The target was a ClpX-type ZB domain-containing protein from Phycisphaerae, or possibly one domain of it: MFKPGTDENNVQMSDVLCDFCHREWTDELPLLEGHRGRMICGNCLSIAYQLLANERSSNAEAGYTCTLCREGPEDRAALDRTEERGWASPATGAAVCARCVRQAAGALHKDPDFPWSKPPRVAPS

The starting design was a 94-residue minibinder: SARDIMMELLMKLFTLPKIALRAARLAKAGGPAYEAALKEFSDTVNEILDFIKEEYGATEKELEEVREESAKQPLMAPQIQLKLVNKKVKEMNQ

The two are predicted to dock like this:
Amino acid sequence: MFKPGTDENNVQMSDVLCDFCHREWTDELPLLEGHRGRMICGNCLSIAYQLLANERSSNAEAGYTCTLCREGPEDRAALDRTEERGWASPATGAAVCARCVRQAAGALHKDPDFPWSKPPRVAPS
Amino acid sequence: SARDIMMELLMKLFTLPKIALRAARLAKAGGPAYEAALKEFSDTVNEILDFIKEEYGATEKELEEVREESAKQPLMAPQIQLKLVNKKVKEMNQ
Repeated sequence: MFKPGTDENNVQMSDVLCDFCHREWTDELPLLEGHRGRMICGNCLSIAYQLLANERSSNAEAGYTCTLCREGPEDRAALDRTEERGWASPATGAAVCARCVRQAAGALHKDPDFPWSKPPRVAPS
Repeated sequence: SARDIMMELLMKLFTLPKIALRAARLAKAGGPAYEAALKEFSDTVNEILDFIKEEYGATEKELEEVREESAKQPLMAPQIQLKLVNKKVKEMNQ
């Protein structure tokens, strides 16, 4: 998303924010997924991946709309994905589905120039 | 919309510093990987300049100047190219 108050006549690269934490773009560049400048930064992707992939848990409401692919519960039901886990950012309330998180993680993991890697699974205690 | 076009530009610009840094890391050794990084950087700059020409109406003279500056200062290439876009946007709003 663009930072509120962005000067349309003098846009800076720092005017681009992560939709999930509202921090400015850094070396942890958000992956654009789906529509019109929706962004996730590497830090939020790591947190979402830990909950959704490593812990196989969900904290999003069942009726959530994914910020990256824009699918709501009806869209997922039509695709036989009614039980799709979602992460909701505590900072902004924006939610992302596990499918988008896996796709983003796979894309960034393959990128030789992006300094992001999958968070390790926590060892059983 | 104008915001959607600007976001698309910015996403392209964000790719340049990573390629430039990879080329810088490879420069001492040189070889095929270094040459591939230089080509990827040049190809990406040309793609971005084609986008700026098409969407913002930059002239061939303006594009050639920015291409040369981007090659001389690869890590500053995004800022150099964005400066041209901001100039063209100001011109459109006059």

The site was built mostly from target loops. M1, F2, V11, M13, V16, W25 and M39 formed a hydrophobic patch, bordered by the polar stretch E8, N9, N10 and Q12, by R36, and by the acidic pair D111 and D113. The binder laid helix 1 across the patch and ran helix 4 along the polar stretch. All structures here were modeled, so every effect on binding is a prediction rather than a measurement. Each mutant was made from the best design up to that point, the incumbent, and compared with it.

The first mutant was R22N, in helix 1, where the arginine lay against the target's D113 and formed a salt bridge with it. With R22N in place, the binder appeared in the model to fall far short of the incumbent. The asparagine only grazed D113. Being short and neutral, it presumably could not stand in for a long cationic side chain at this acidic edge.

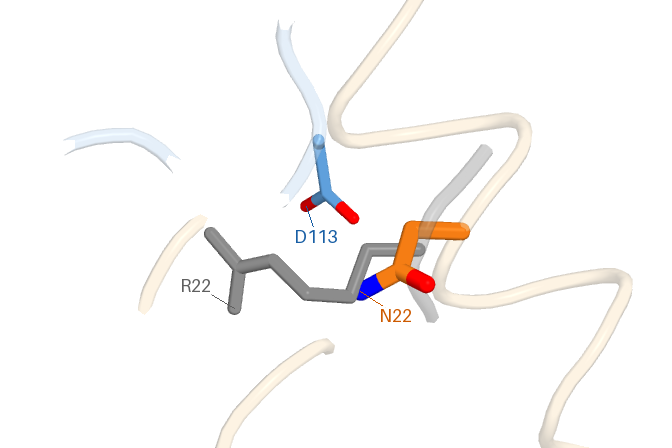
R22N beside target D113, with the old side chain in gray, the new one in orange and target residues in blue. Dashes in these pictures mark polar contacts in a single prediction; some don't hold up in repeat predictions, and the text doesn't count them.

Next, L10R was paired with N86Q. L10, in helix 1, rested on the target's F2, M13 and V16, while N86, in helix 4, hydrogen-bonded to the target's N10 and the backbone of V11. Carrying both, the binder was severely impaired in predicted binding and could not be placed reliably. Burying a charge in the hydrophobic patch would be costly, and a longer amide might misalign the hydrogen bonds, but the two effects could not be separated.

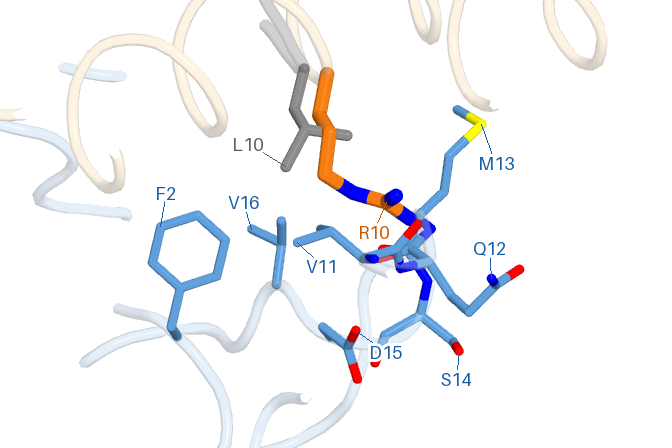
L10R laid onto the earlier design's pose, near target F2, V11, M13 and V16.

L82Y replaced a helix 4 leucine that leaned on the target's Q12. This variant was predicted to show much weaker binding than the incumbent. No dependable pose emerged; perhaps the rigid phenol ring was too large for the space beside the target loop.

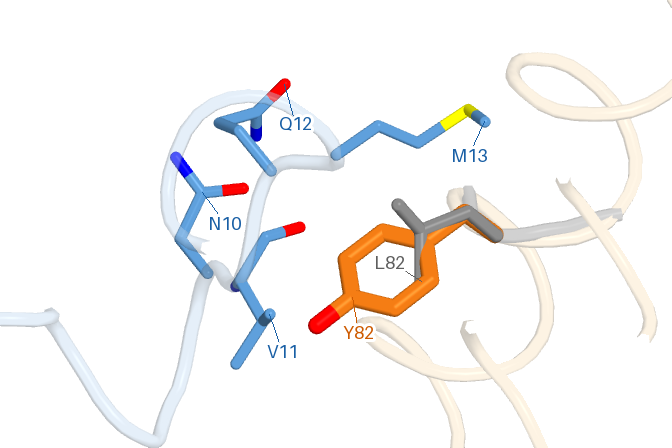
L82Y laid onto the earlier design's pose, alongside target N10, V11, Q12 and M13.

L13A shortened a helix 1 leucine that only brushed the target's M13. The substitution was expected to lower affinity sharply, and it left the pose uncertain. So slight a contact did not explain the loss, though the leucine may have supported the binder's own fold.

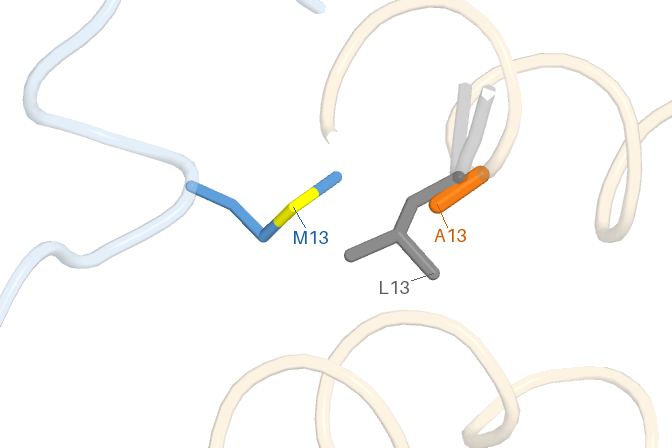
L13A next to the target's M13.

One turn along, F14I replaced a ring that sat against the target's M13, V16 and W25. Its computed effect on binding was a large reduction, with no trustworthy pose. A smaller, β-branched side chain probably covered less of the patch than this version of the binder could afford.

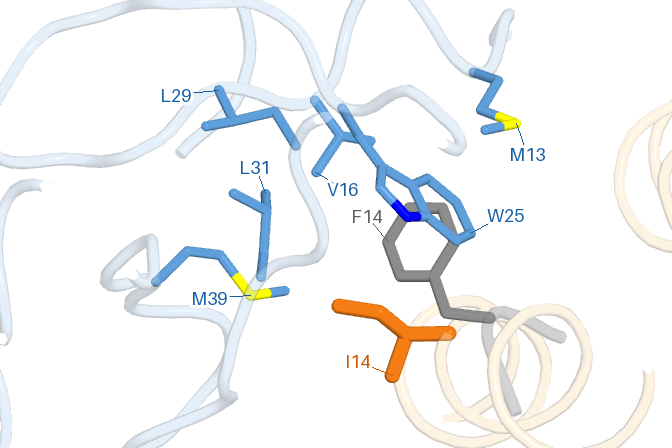
F14I among target M13, V16, W25, L31 and M39.

R3I lay near the start of helix 1, where the arginine rested on the target's F2 and formed a salt bridge with E8. Under R3I, predicted binding was far worse, and the model settled on no clear arrangement. Isoleucine could offer F2 a nonpolar surface but had no charge for E8, a likely source of the loss.

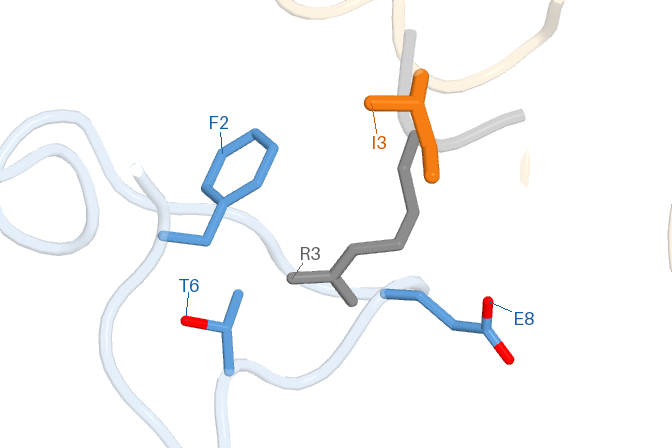
R3I near target F2, T6 and E8.

M7F came together with K61E. The helix 1 methionine nestled among the target's M1, F2, V16, G37 and M39, whereas K61, in helix 3, had no lasting contact with the target. With both in place, the binder appeared in the model to outbind the incumbent, and it took over that role. F7 kept the methionine's partners. Nearby, binder L10 exchanged target V16 for V11 and binder M6 left target F2, while binder V89 picked up target N9. A broad, rigid ring plausibly filled the hollow better than a flexible methionine, though a contribution from K61E could not be excluded.

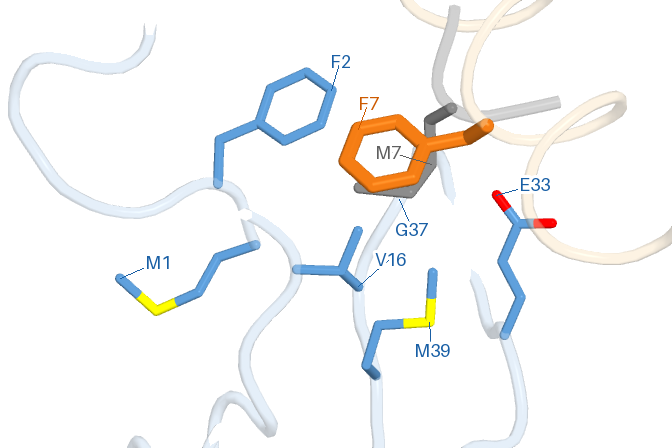
M7F surrounded by target M1, F2, V16, G37 and M39.

On this new background, R3E reversed the charge of the arginine that touched the target's F2 and E8. Carrying it, the binder was greatly impaired in predicted binding. The glutamate still lay on F2, but the salt bridge was gone, as were the contacts of binder L10, K18 and N86 with target V11, F114 and, by hydrogen bond, N10. Together with R3I, this suggested that position 3 needed a positive charge facing E8.

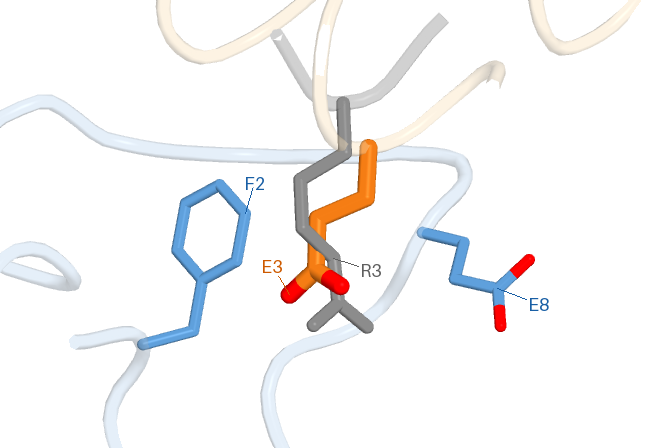
R3E beside target F2 and E8.

L10A trimmed the leucine that now rested on the target's F2 and V11. The variant was expected to bind much more weakly than the incumbent, and its placement was unreliable. A methyl group probably left a gap in the middle of the hydrophobic contact.

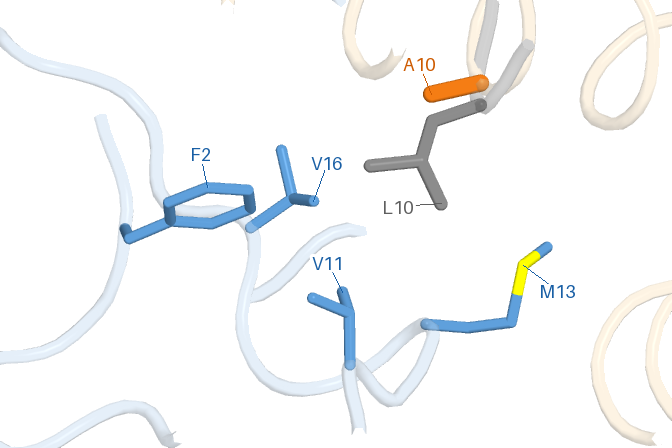
L10A laid onto the earlier design's pose, facing target F2, V11, M13 and V16.

P78E replaced a helix 4 proline that sat against the target's M13. It was expected to lower affinity steeply, and no credible pose was found. A carboxylate would be a poor neighbor for methionine, and might also have been repelled by the target's nearby D27.

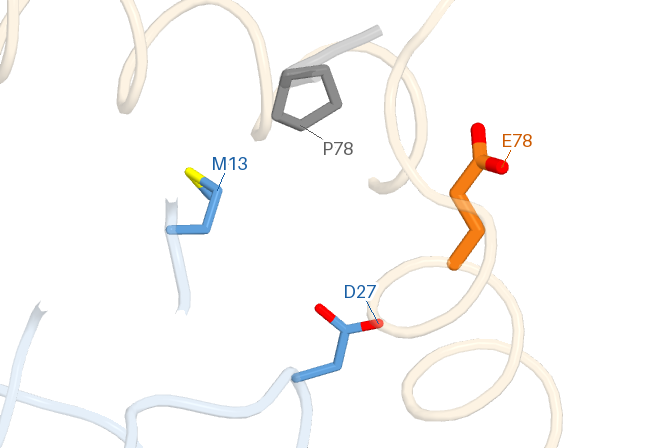
P78E laid onto the earlier design's pose, near target M13 and D27.

F7N altered the ring lodged among the target's M1, F2, V16, G37 and M39. What it did to modeled binding was reduce it drastically, leaving no well-defined complex. A small polar amide would likely underfill this hollow and give up its hydrogen bonds to water for little return.

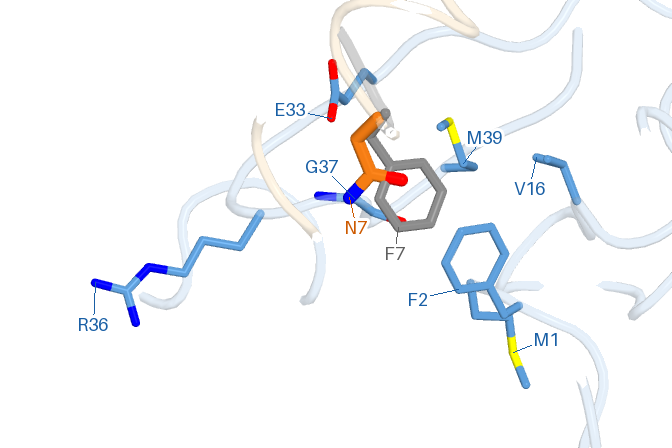
F7N laid onto the earlier design's pose, among target M1, F2, V16, G37 and M39.

L21K changed a helix 1 leucine that made no consistent contact with the target. Under L21K, predicted binding was better, and this mutant became the incumbent. The lysine formed a salt bridge with the target's D27. The gain most likely came from giving that carboxylate a partner at the rim of the site, where a charge could stay partly solvated.

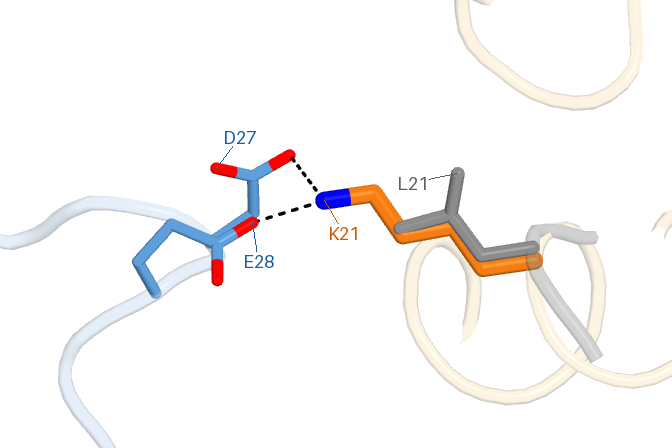
L21K beside target D27 and E28.

F14I was then tried on this incumbent, again removing the ring that lay on the target's M13, V16 and W25. This time the binder appeared in the model to roughly match the incumbent, which was retained. Of those partners, the isoleucine kept only W25. Target V16 lost binder F7 but gained L10, binder K18 formed a salt bridge with target D113, and binder K21 hydrogen-bonded to the backbone of target D27. The substitutions acquired since the earlier attempt may have secured the interface enough to absorb a smaller side chain.

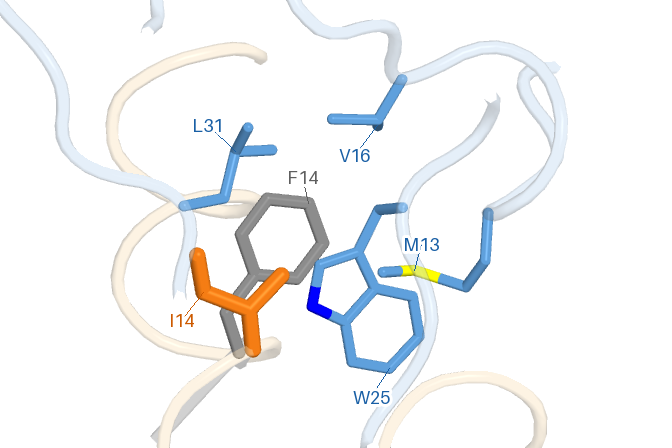
F14I with target M13, V16, W25 and L31.

P78W and Q79F changed adjacent helix 4 residues, the proline resting on the target's M13 and the glutamine just skimming it. Carrying the pair, the binder was badly impaired in computed binding and had no convincing pose. Two aromatic rings may have crowded M13, although neither could be blamed individually.

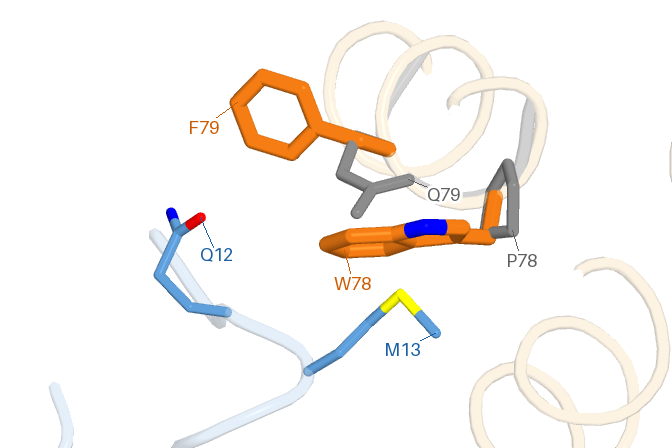
P78W and Q79F laid onto the earlier design's pose, by target Q12 and M13.

Another mutant combined I19F, at a helix 1 residue in marginal contact with the target's D113, and L82E, at the leucine lying on the target's Q12. It was predicted to show far weaker binding than the incumbent, and its position on the target was unresolved. Along with L82Y, this hinted that position 82 suited a medium-sized aliphatic side chain, but I19F may have done harm too.

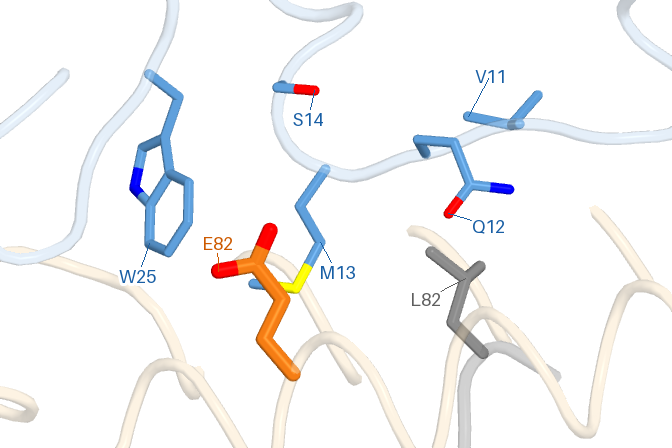
L82E laid onto the earlier design's pose, near target V11, Q12, M13 and W25.

N86M and V89Y both fell in helix 4, where the asparagine hydrogen-bonded to the target's N10 and V11 backbone and the valine touched the target's N9. Together they were expected to lower affinity greatly, and no reliable complex resulted. Methionine could not reproduce the amide's hydrogen bonds, and tyrosine may have crowded the loop; either could have been responsible.

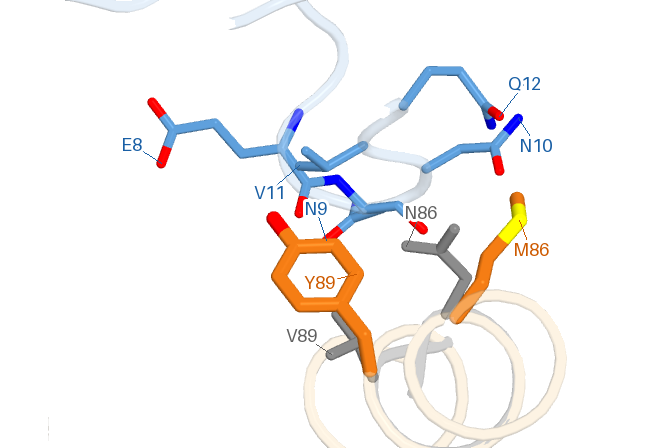
N86M and V89Y laid onto the earlier design's pose, along target N9, N10 and V11.

L10H replaced the leucine that in this incumbent touched the target's F2, V11 and M13. Its predicted effect was to reduce binding severely, again without a dependable pose. Histidine offered bulk but was flat and polar. With the alanine and arginine mutants, it suggested that this position needed both size and hydrophobicity.

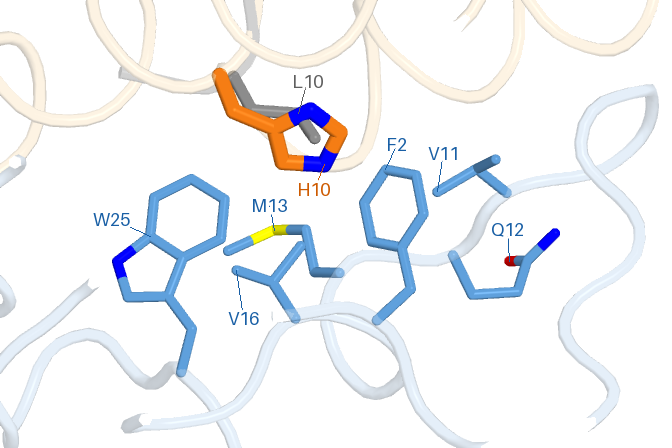
L10H among target F2, V11, M13, V16 and W25.

P17H was paired with V45F. The helix 1 proline lay against the target's W25 and D27, while V45, in helix 2, had no persistent target contact. Under these substitutions, modeled binding was better, and the mutant became the incumbent. H17 kept both neighbors and added a hydrogen bond to D27, while F45 stayed out of the interface. That bond, relief of a proline within the helix, or altered internal packing around F45 could each have helped.

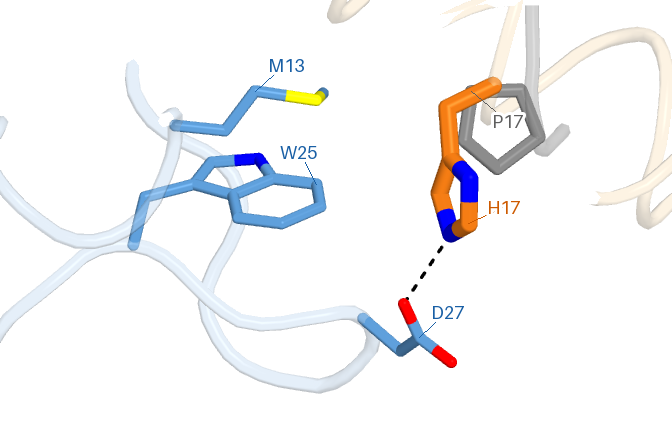
P17H near target M13, W25 and D27.

F7W and P78A were made together, at the ring among the target's M1, F2, V16, G37 and M39 and the proline on the target's M13. With both in place, the binder appeared in the model to be about level with the incumbent, which stayed. W7 kept the old partners and also reached target R36, while A78 still touched M13, now joined by binder Q79. Binder D4 traded its salt bridge with R36 for a backbone hydrogen bond, and binder R3 and L10 lost target F2 and M13, respectively. Both side chains seemed to be accommodated, although a gain from one could have masked a loss from the other.

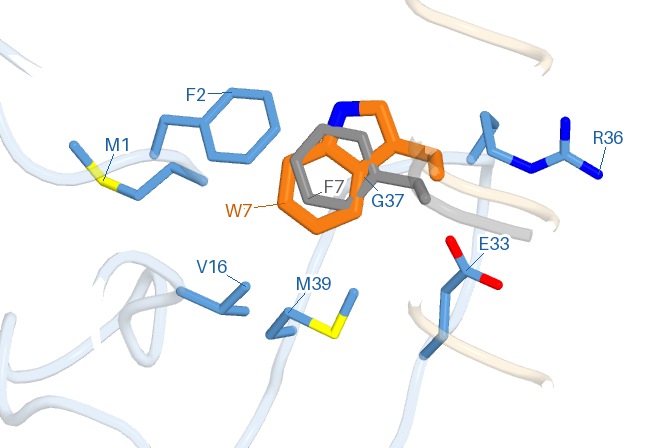
F7W among target M1, F2, V16, R36, G37 and M39.

The best design overall carried M7F, P17H, L21K, V45F and K61E. It was predicted to bind far better than the starting design, with a confidently modeled interface: SARDIMFELLMKLFTLHKIAKRAARLAKAGGPAYEAALKEFSDTFNEILDFIKEEYGATEEELEEVREESAKQPLMAPQIQLKLVNKKVKEMNQ

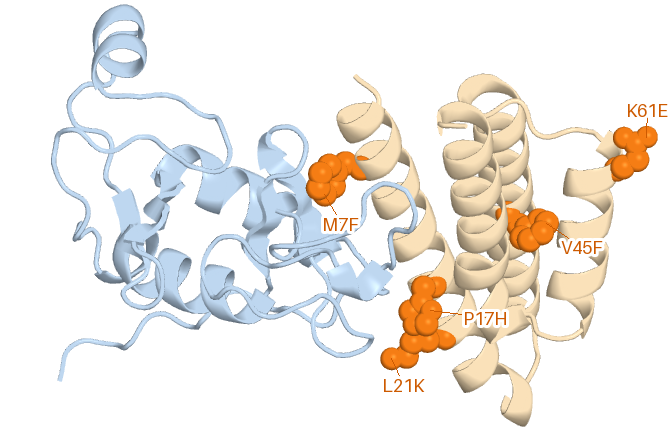
The whole final complex, with the target in pale blue, the binder in pale orange and side chains that differ from the start as orange spheres.

For this target, the predictions favored a hydrophobic face on helix 1: a large, preferably aromatic residue at binder position 7, leucine at 10, and phenylalanine at 14, where isoleucine was tolerated only in an already improved background. Leucine at 13 was worth keeping despite its slight contact. Around that face they favored partners for the target's acids, with binder R3 facing E8, K21 and probably H17 facing D27, and R22 facing D113. The binder's K18 and D4 also paired with target D111 and R36, though neither was varied. On helix 4 they favored a small nonpolar residue at 78 and leucine at 82, and probably asparagine at 86 for its hydrogen bonds to the target loop. They disfavored small or polar residues at 7 and 10, loss of the positive charge at 3 or 22, and bulky aromatics or acids at 78 and 82, with some of that evidence coming only from paired substitutions.